# Mutating an antibody Fv against a DUF424 family protein

The target is a DUF424 family protein from a Candidatus Woesearchaeota archaeon.

Target sequence: MIVKEHRHPDGKIVLAVCDSDLVGKKFEEGDKQLNLASSFYKGSEQEDLTVGDMMRNSDSVSIVGPKAIQLGLNEGIIEQESILTIAGIPYATTPLEKDI

Starting Fv, numbered sequentially along each chain: VH: QVQLVQSGAEVKKPGASVKVSCKASGYTFTDVPIHWVRQAPGQGLEWMGTIDPENGVTNYAQKFQGRVSMTRDTSTSTVYMELSSLRYEDTAVYYCAREYQFVGVPPDYPGFYPLAYWGQGTLVTVSS VL: QSVLTQPASVSGSPGQSITISCTGTSSDIGYSDSVSWYQQHPGKAPKLMIYEVSERPSGVSSRFSGSKSGNTASLTISGLQAEDEADYYCFSETSSGGFVFGGGTKLTVL

Folding the sequences together gives this model.
């Protein structure tokens, strides 16, 4: 999977996770666009185990594609009800709560 | 299906104010920022500012700070731009424009979304 | 000032390629990959042709392409057609949180 870590000025971390075969593509439905050609998704290839650890260390995630979504479900990062679709592509964006 | 419909042309005297409306339809009004852009006759496009329709937060170009006020009415899906202390050089076509709605990117991620949908423009003429 | 520099006019013959430049600073064009390009025919609202330097919206011809190097963005139109005759504007985010247009370029197709 392709992942990109984004650091906010306040120190928060947003992780972009996308299926490798989807990076560089654009999907449109109505007035909405999923732009996977954006620099937001232009990251590096990582193994699933590493991606799981990175998601748990992030303050929020953006997860795109069937494989990335399945990993997010398996890791308990997202729930089935939070998955949206655009042009048949599943995606989810969610803040993550830190453990105490 | 996204439409931005602006109020009709106006003629104003120097020193007056003008309030241009922009009614949005075909999408969830509060989800996407609206920009205001003007164009004087024979001149280029000039960015004036933005409004977030969800919370009413604005960001004005420095040139217009103190003379421009952007507001919205969520019950009518309408944004307004009011320009006060009008001068002859304020004669222009005033456009409202909506950004593309990109999904998958968190709302607080810094980034610019392009101006994909434009109103028809409103001519404001300042003359004595 | 906060105006990106474009040539005032460019011209080409049908079938040729032309390039329109948009030069700013490290505080705008060089700040981020936010450059977009708009086509405007007389009496019409602008139309988005390119965004994020090089991306085309759905319905925009592949004859239109964009690029950036340093503080200069470029719009290239290949296979010029009569309907390409219009004004073209670049647009960019700035590091101060605002936005700026270029001065505009009139394209004439001879």
């Amino acid at each position: 999977m392709i992942v990109k870590e984004h650091r906010h000025p306040d120190g928060k971390i947003v992780l972009a996770v996308c299926d490798s075969d989807l990076v560089g593509k654009k999907f449109e439905e109505g007035d909405k666009q999923l732009n996977l050609a954006s620099s937001f998704y232009k990251g590096s290839e990582q193994e699933d185990l590493t991606v799981g650890d990175m998601m748990r260390n992030s303050d929020s995630v953006s997860i795109v594609g069937p494989k990335a979504i399945q990993l997010g479900l398996n890791e308990g990062i997202i729930e089935q009800e939070s998955i949206l679709t655009i042009a048949g592509i599943p995606y989810a964006t969610t803040p993550l709560e830190k453990d105490i | 299906q996204v439409q931005l419909v602006q109020s009709g042309a106006e003629v104003k005297k120097p020193g007056a104010s003008v309030k241009v409306s922009c009614k949005a339809s075909g999408y969830t009004f509060t989800d996407v920022p609206i920009h205001w852009v003007r164009q004087a006759p024979g001149q280029g496009l000039e960015w004036m500012g933005t409004i977030d329709p969800e919370n009413g937060v604005t960001n004005y170009a420095q040139k217009f700070q103190g003379r421009v006020s952007m507001t919205r009415d969520t019950s009518t899906s309408t944004v307004y731009m009011e320009l006060s202390s009008l001068r002859y050089e304020d004669t222009a076509v005033y456009y409202c424009a909506r950004e593309y709605q990109f999904v998958g990117v968190p709302p607080d991620y810094p980034g610019f979304y392009p101006l994909a949908y434009w109103g028809q423009g409103t001519l404001v003429t300042v003359s004595s | 000032q906060s105006v990106l520099t474009q040539p005032a006019s460019v011209s080409g013959s049908p079938g040729q390629s032309i390039t329109i430049s948009c030069t700013g600073t490290s505080s705008d064009i060089g700040y981020s990959d936010s450059v977009s390009w708009y086509q405007q025919h007389p009496g019409k609202a602008p139309k988005l042709m390119i965004y994020e330097v090089s991306e085309r919206p759905s319905g925009v011809s592949s004859r239109f392409s964009g690029s950036k190097s340093g503080n200069t963005a470029s719009l290239t139109i290949s296979g010029l057609q009569a309907e390409d005759e219009a004004d073209y504007y670049c647009f960019s985010e700035t590091s101060s949180g605002g936005f700026v247009f270029g001065g505009g370029t009139k394209l004439t197709v001879l």

All structures and binding changes here are computational predictions from a model of each mutant's interface, not measurements.

## 1. Heavy Gly104 to Pro

Changing heavy Gly104, in CDR-H3, to Pro is expected to hurt badly. The glycine backbone hydrogen-bonds to target Tyr41 and Ser62, whereas the mutant cannot be placed on the target with confidence. Proline lacks an amide hydrogen and restricts the backbone, so it probably cannot make the same close approach.

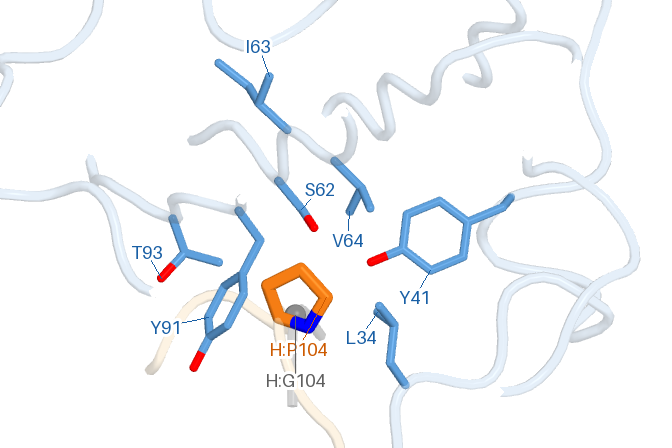
Heavy Gly104 to Pro near target Tyr41 and Ser62, with the old side chain in gray, the new one in orange and target residues in blue. The close-ups each come from a single predicted structure, whose polar contacts are dashed; the text counts only contacts that most of the models share.

## 2. Heavy Gln101 to Asn

With heavy Gln101 shortened to Asn, predicted affinity rises. Both residues lie against target Lys32 and pair backbone to backbone with target Gln33, but Asn also touches and hydrogen-bonds to target Asp31. The shorter side chain seems to put its amide in a better place. Further along CDR-H3, heavy Asp108 gains a backbone hydrogen bond to target His8. This mutant becomes the best design so far.

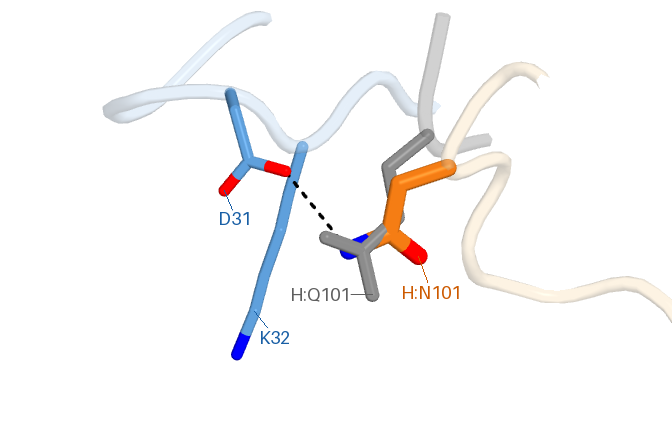
Heavy Gln101 to Asn beside target Asp31 and Lys32.

## 3. Heavy Val105 to Ala

Trimming heavy Val105 to Ala is expected to hurt. Valine only grazes target Phe40, Tyr41 and Thr93, while alanine settles against Phe40. However, heavy Pro106 loses contact with target Ser62, and heavy Asp108 loses its bond to target His8. A shift in the surrounding loop may outweigh the closer local fit. Val105 stays.

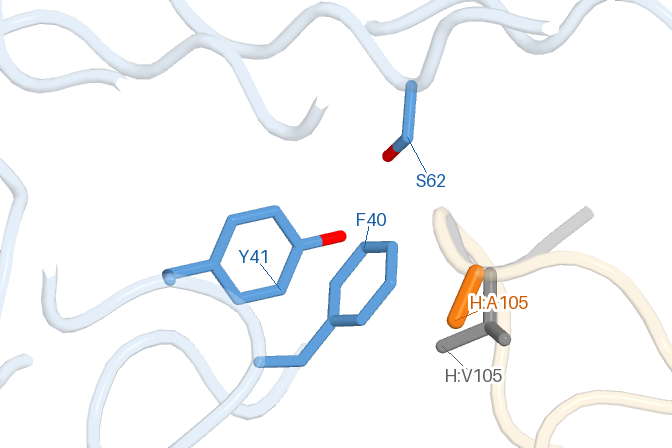
Heavy Val105 to Ala with target Phe40, Tyr41 and Ser62.

## 4. Heavy Gly104 to Lys

When heavy Gly104 becomes Lys, predicted affinity falls sharply. The model finds no reliable binding arrangement to replace the one in which glycine bonds to target Tyr41 and Ser62. A long, charged side chain is probably hard to fit where the backbone lies so near the target. Glycine is kept.

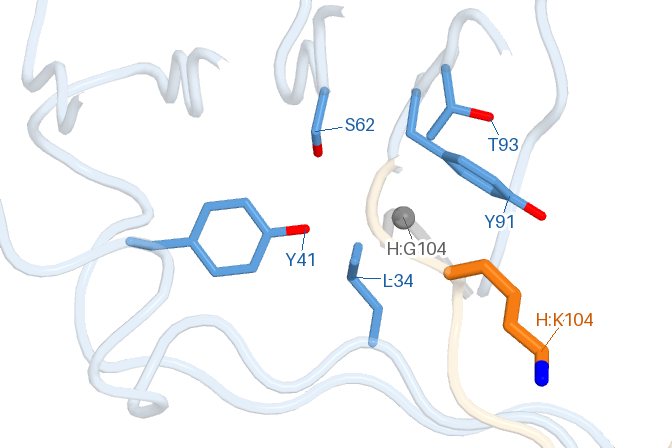
Heavy Gly104 to Lys, laid onto the earlier design's pose, near target Leu34, Tyr41 and Ser62.

## 5. Heavy Tyr100 to Leu and Pro106 to Phe

Together, heavy Tyr100 to Leu and Pro106 to Phe are expected to hurt. Leu100 sits more firmly against target Gln33 than tyrosine does. Phe106 keeps proline's contacts with target Val14 and Phe40 but loses Ser62. Light Glu52 gains a hydrogen bond to target Ser39, and the bond from heavy Asp108 to target His8 disappears. Losing proline's rigidity may unsettle the loop, though the two effects cannot be separated. Neither mutation is kept.

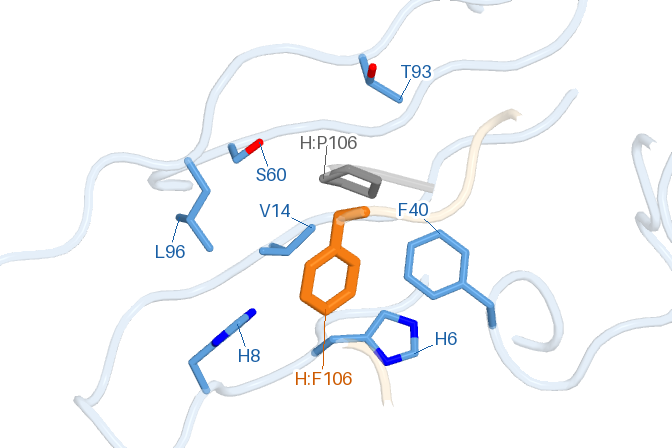
Heavy Pro106 to Phe among target residues including Val14 and Phe40.

## 6. Heavy Val103 to Met

Replacing heavy Val103 with Met makes predicted affinity fall steeply. Valine nestles among target Lys32, Leu34, Ile86 and Tyr91. Methionine keeps most of these contacts and the backbone pairing with target Gln33, but leans against Gln33 in place of Leu34. Heavy Asn101 also loses its hydrogen bond to target Asp31. This largely hydrophobic site appears to suit a compact, branched side chain, and valine stays.

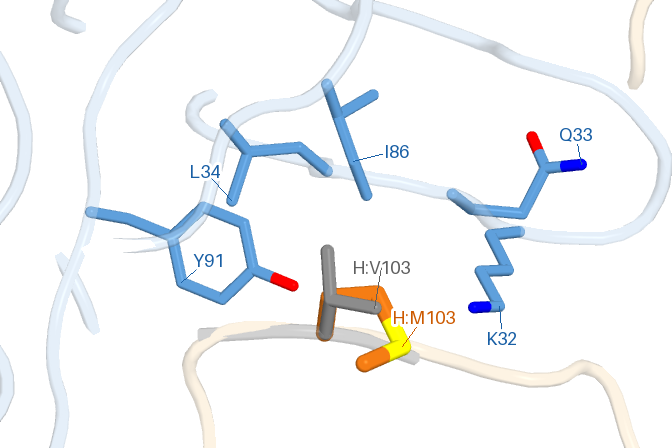
Heavy Val103 to Met with target Lys32, Gln33, Leu34, Ile86 and Tyr91.

## 7. Heavy Tyr100 to His and Asn101 to Lys

The pairing of heavy Tyr100 to His with Asn101 to Lys is expected to hurt greatly. His100 makes fuller contact with target Gln33. Lys101 retains the backbone pairing with Gln33, but gives up asparagine's side-chain contacts and brings a positive charge close to target Lys32. Repulsion is a plausible cause, although a cost from histidine cannot be excluded. Both mutations are dropped.

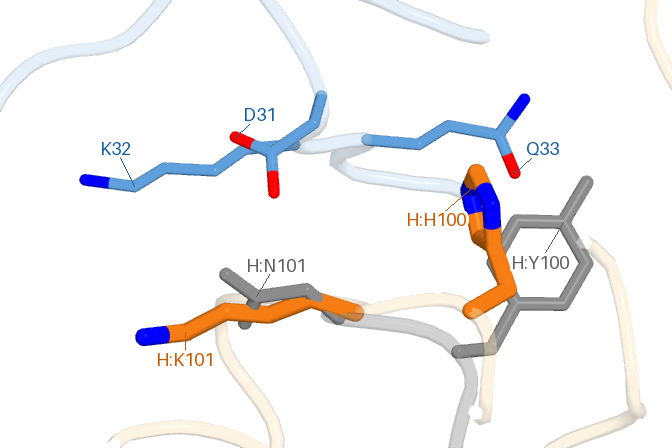
Heavy Asn101 to Lys and Tyr100 to His beside target Asp31, Lys32 and Gln33.

## 8. Heavy Glu99 to Arg

Reversing the charge of heavy Glu99, near the base of CDR-H3, with Arg makes predicted affinity rise. Neither residue touches the target consistently. Elsewhere, light Glu52 gains a hydrogen bond to target Ser39, while heavy Asp108 loses its bond to target His8. The same exchange occurs in mutant 5, so the contacts do not explain the gain. Arg99 joins Asn101 in the best design so far.

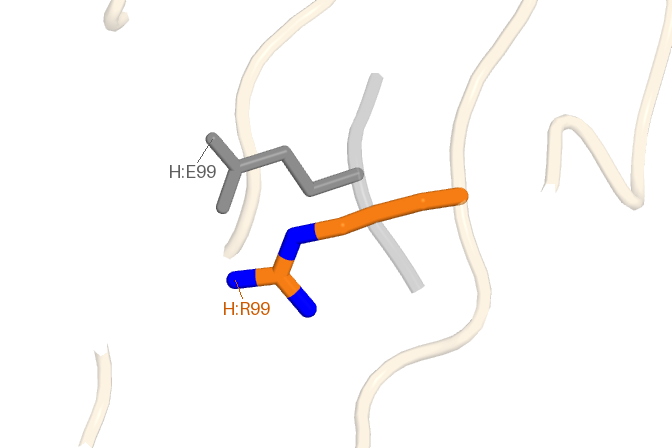
Heavy Glu99 to Arg, with no target residue close enough to be drawn.

## 9. Heavy Asn101 to Gly

Mutating heavy Asn101 to Gly is expected to hurt severely. Backbone pairing with target Gln33 survives, but the hydrogen bond to target Asp31 and the packing against Asp31 and Lys32 go. The backbone alone seems insufficient here, and glycine may also loosen the loop. Asn101 remains.

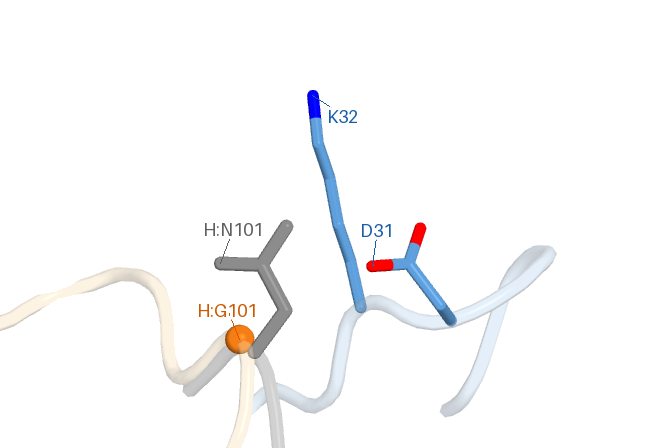
Heavy Asn101 to Gly next to target Asp31 and Lys32.

## 10. Heavy Val105 to Ala and Pro114 to Leu

With heavy Val105 to Ala and Pro114 to Leu combined, predicted affinity rises. Ala105 rests against target Phe40, as valine now does too, and position 114, late in CDR-H3, has no lasting target contact as either residue. Light Glu52 loses its bond to target Ser39, and light Glu55 its salt bridge to target Lys26, so the contacts leave the gain unexplained.

Ala105 alone is unfavorable in mutant 3, which hints that Leu114 helps, perhaps by reshaping the loop. That comparison lacks Arg99, however, so the credit is uncertain. Both mutations are carried forward.

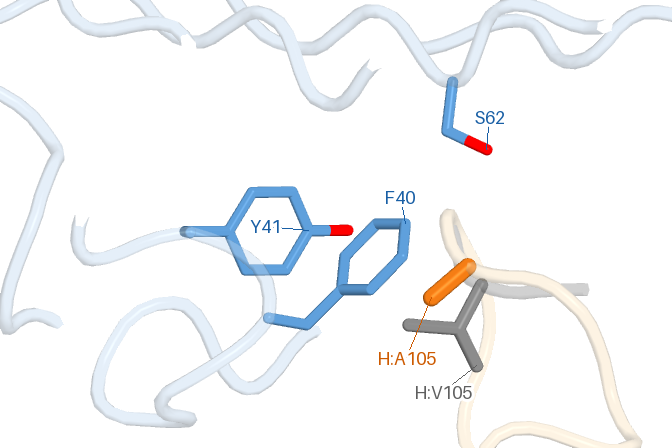
Heavy Val105 to Ala near target Phe40, Tyr41 and Ser62.

## 11. Heavy Gly104 to Tyr

Putting Tyr in place of heavy Gly104 makes predicted affinity fall a long way. The ring touches target Leu34, Asn35, Ser38, Phe40 and Tyr41, but the backbone hydrogen bond to Tyr41 is lost. Among other shifts, heavy Phe102 leaves target Asn35 and light Glu52 no longer rests against target Ser38. The added bulk seems to disturb the existing fit, in keeping with the Pro and Lys results. Glycine stays.

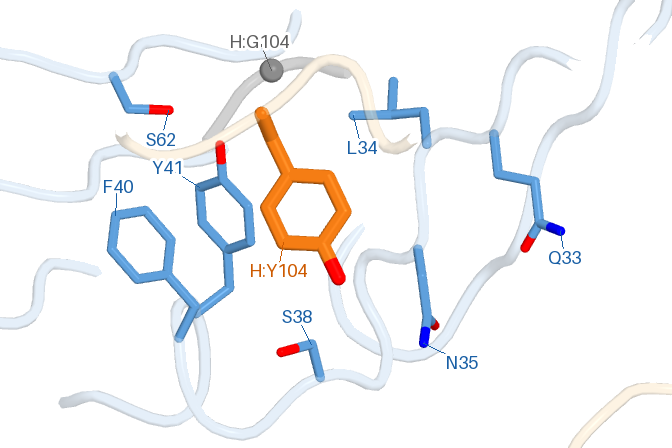
Heavy Gly104 to Tyr with target Leu34, Asn35, Ser38, Phe40 and Tyr41.

## 12. Light Tyr31 to Gln

Changing light Tyr31, in CDR-L1, to Gln leaves predicted affinity about the same. Tyrosine just brushes target Pro9 and glutamine makes no stable contact, while light Glu55 picks up a contact with target Ala37. This peripheral position appears to contribute little, and the mutation is not kept.

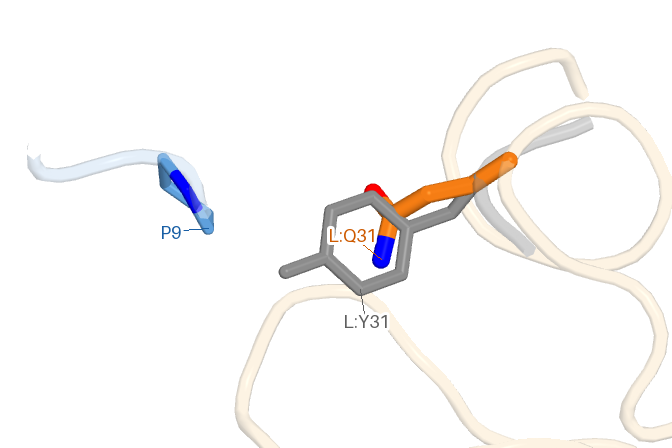
Light Tyr31 to Gln near target Pro9.

## 13. Light Tyr51 to Asp

The framework mutation light Tyr51 to Asp is expected to hurt considerably. Tyrosine hydrogen-bonds to target Asn35, but aspartate, probably too short, makes no consistent contact. CDR-H3 contacts shift too: heavy Tyr100 leaves target Gln33 and heavy Val103 leaves target Ile86. New contacts from heavy Gly104 and Tyr109 apparently do not compensate. The tyrosine may help position that loop, and it is retained.

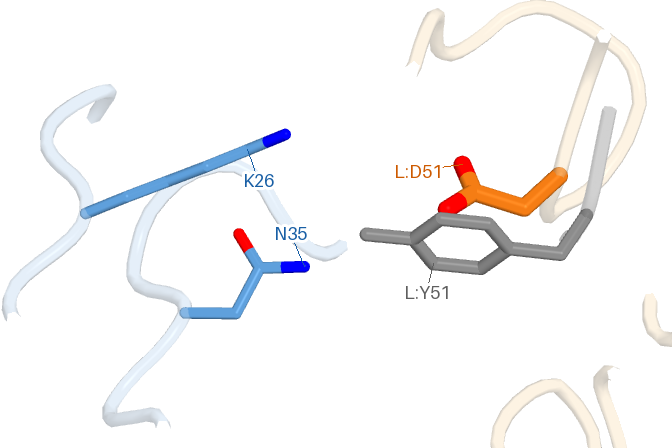
Light Tyr51 to Asp with target Lys26 and Asn35.

## 14. Heavy Asn101 to Gln and Phe102 to Thr

When heavy Asn101 reverts to Gln and Phe102 becomes Thr, predicted affinity falls sharply. Gln101 still touches target Lys32 and pairs with the Gln33 backbone, but trades packing against target Asp31 for a backbone hydrogen bond. Phenylalanine covers target Gln33 and Asn35, whereas threonine hardly reaches Gln33. Heavy Gly104 also switches its bond from target Tyr41 to Ser62. Mutant 2 already favors Asn over Gln, and losing the ring probably adds to the cost. Neither mutation is kept.

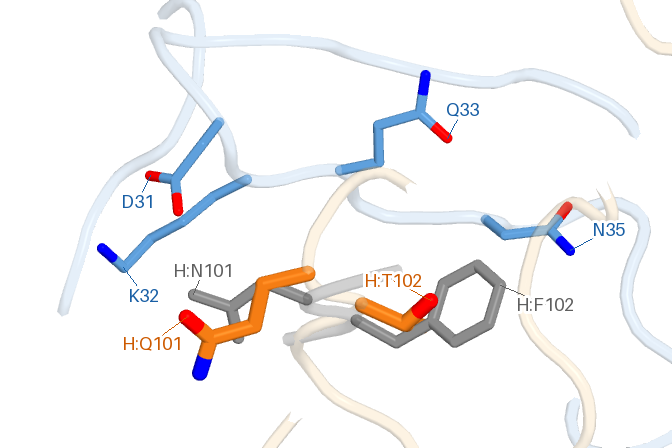
Heavy Asn101 to Gln and Phe102 to Thr along target Asp31, Lys32, Gln33 and Asn35.

## 15. Heavy Asp108 to Thr

Swapping heavy Asp108 for Thr is expected to make little difference. In this design aspartate only skims target His8, and threonine has no persistent contact, so there seems to be little to lose. Asp108 stays.

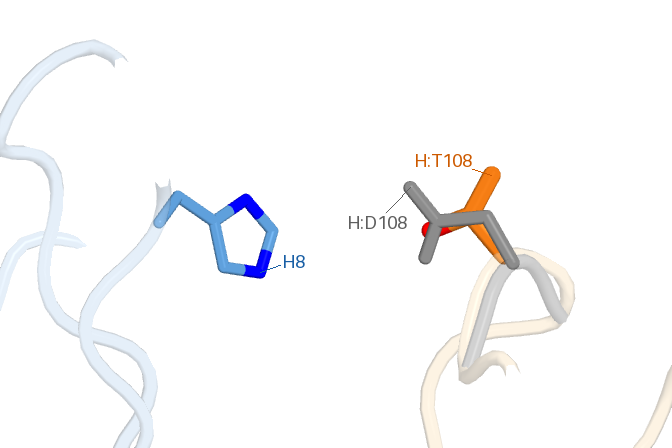
Heavy Asp108 to Thr near target His8.

## The final design

The best design overall is mutant 10, carrying heavy Glu99 to Arg, Gln101 to Asn, Val105 to Ala and Pro114 to Leu. Its predicted affinity is far above that of the starting Fv, and its interface is modelled with confidence.

Final sequence: VH: QVQLVQSGAEVKKPGASVKVSCKASGYTFTDVPIHWVRQAPGQGLEWMGTIDPENGVTNYAQKFQGRVSMTRDTSTSTVYMELSSLRYEDTAVYYCARRYNFVGAPPDYPGFYLLAYWGQGTLVTVSS VL: QSVLTQPASVSGSPGQSITISCTGTSSDIGYSDSVSWYQQHPGKAPKLMIYEVSERPSGVSSRFSGSKSGNTASLTISGLQAEDEADYYCFSETSSGGFVFGGGTKLTVL

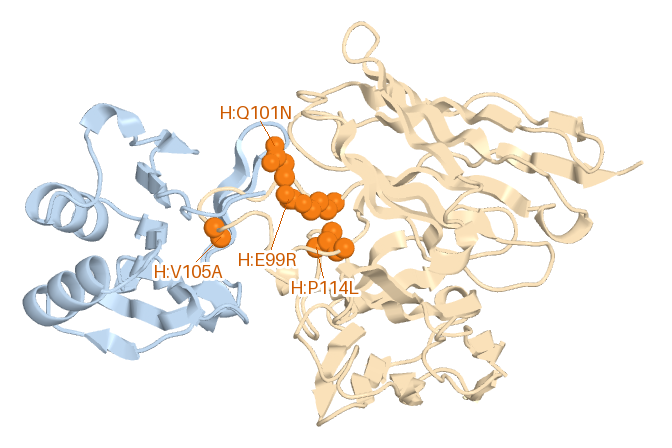
The final complex, with the target in pale blue, the binder in pale orange and side chains that differ from the start as orange spheres.

## What this target wants from a binder

The predictions favor a CDR-H3 that runs along target Asp31 to Asn35, pairing with the Gln33 backbone through heavy 101 and 103. They prefer a short, neutral amide at heavy 101, compact valine at 103 against target Leu34, Ile86 and Tyr91, and glycine at 104 beside target Tyr41. An aromatic ring at heavy 102 probably matters too.

In the final model, heavy Arg98 forms a salt bridge with target Asp31, and heavy Ala105, Pro106 and Tyr109 gather around target Phe40. Light Tyr51 bonds to target Asn35, with light Glu52, Glu55 and Arg56 adding polar contacts. Heavy Arg99 is favored without touching the target, as is Leu114 when paired with Ala105.

The predictions argue against replacing heavy Gly104, lengthening heavy Val103, removing the heavy 101 side chain or putting Asp at light 51, and probably against positive charge beside target Lys32. Light 31 and heavy 108 appear more tolerant.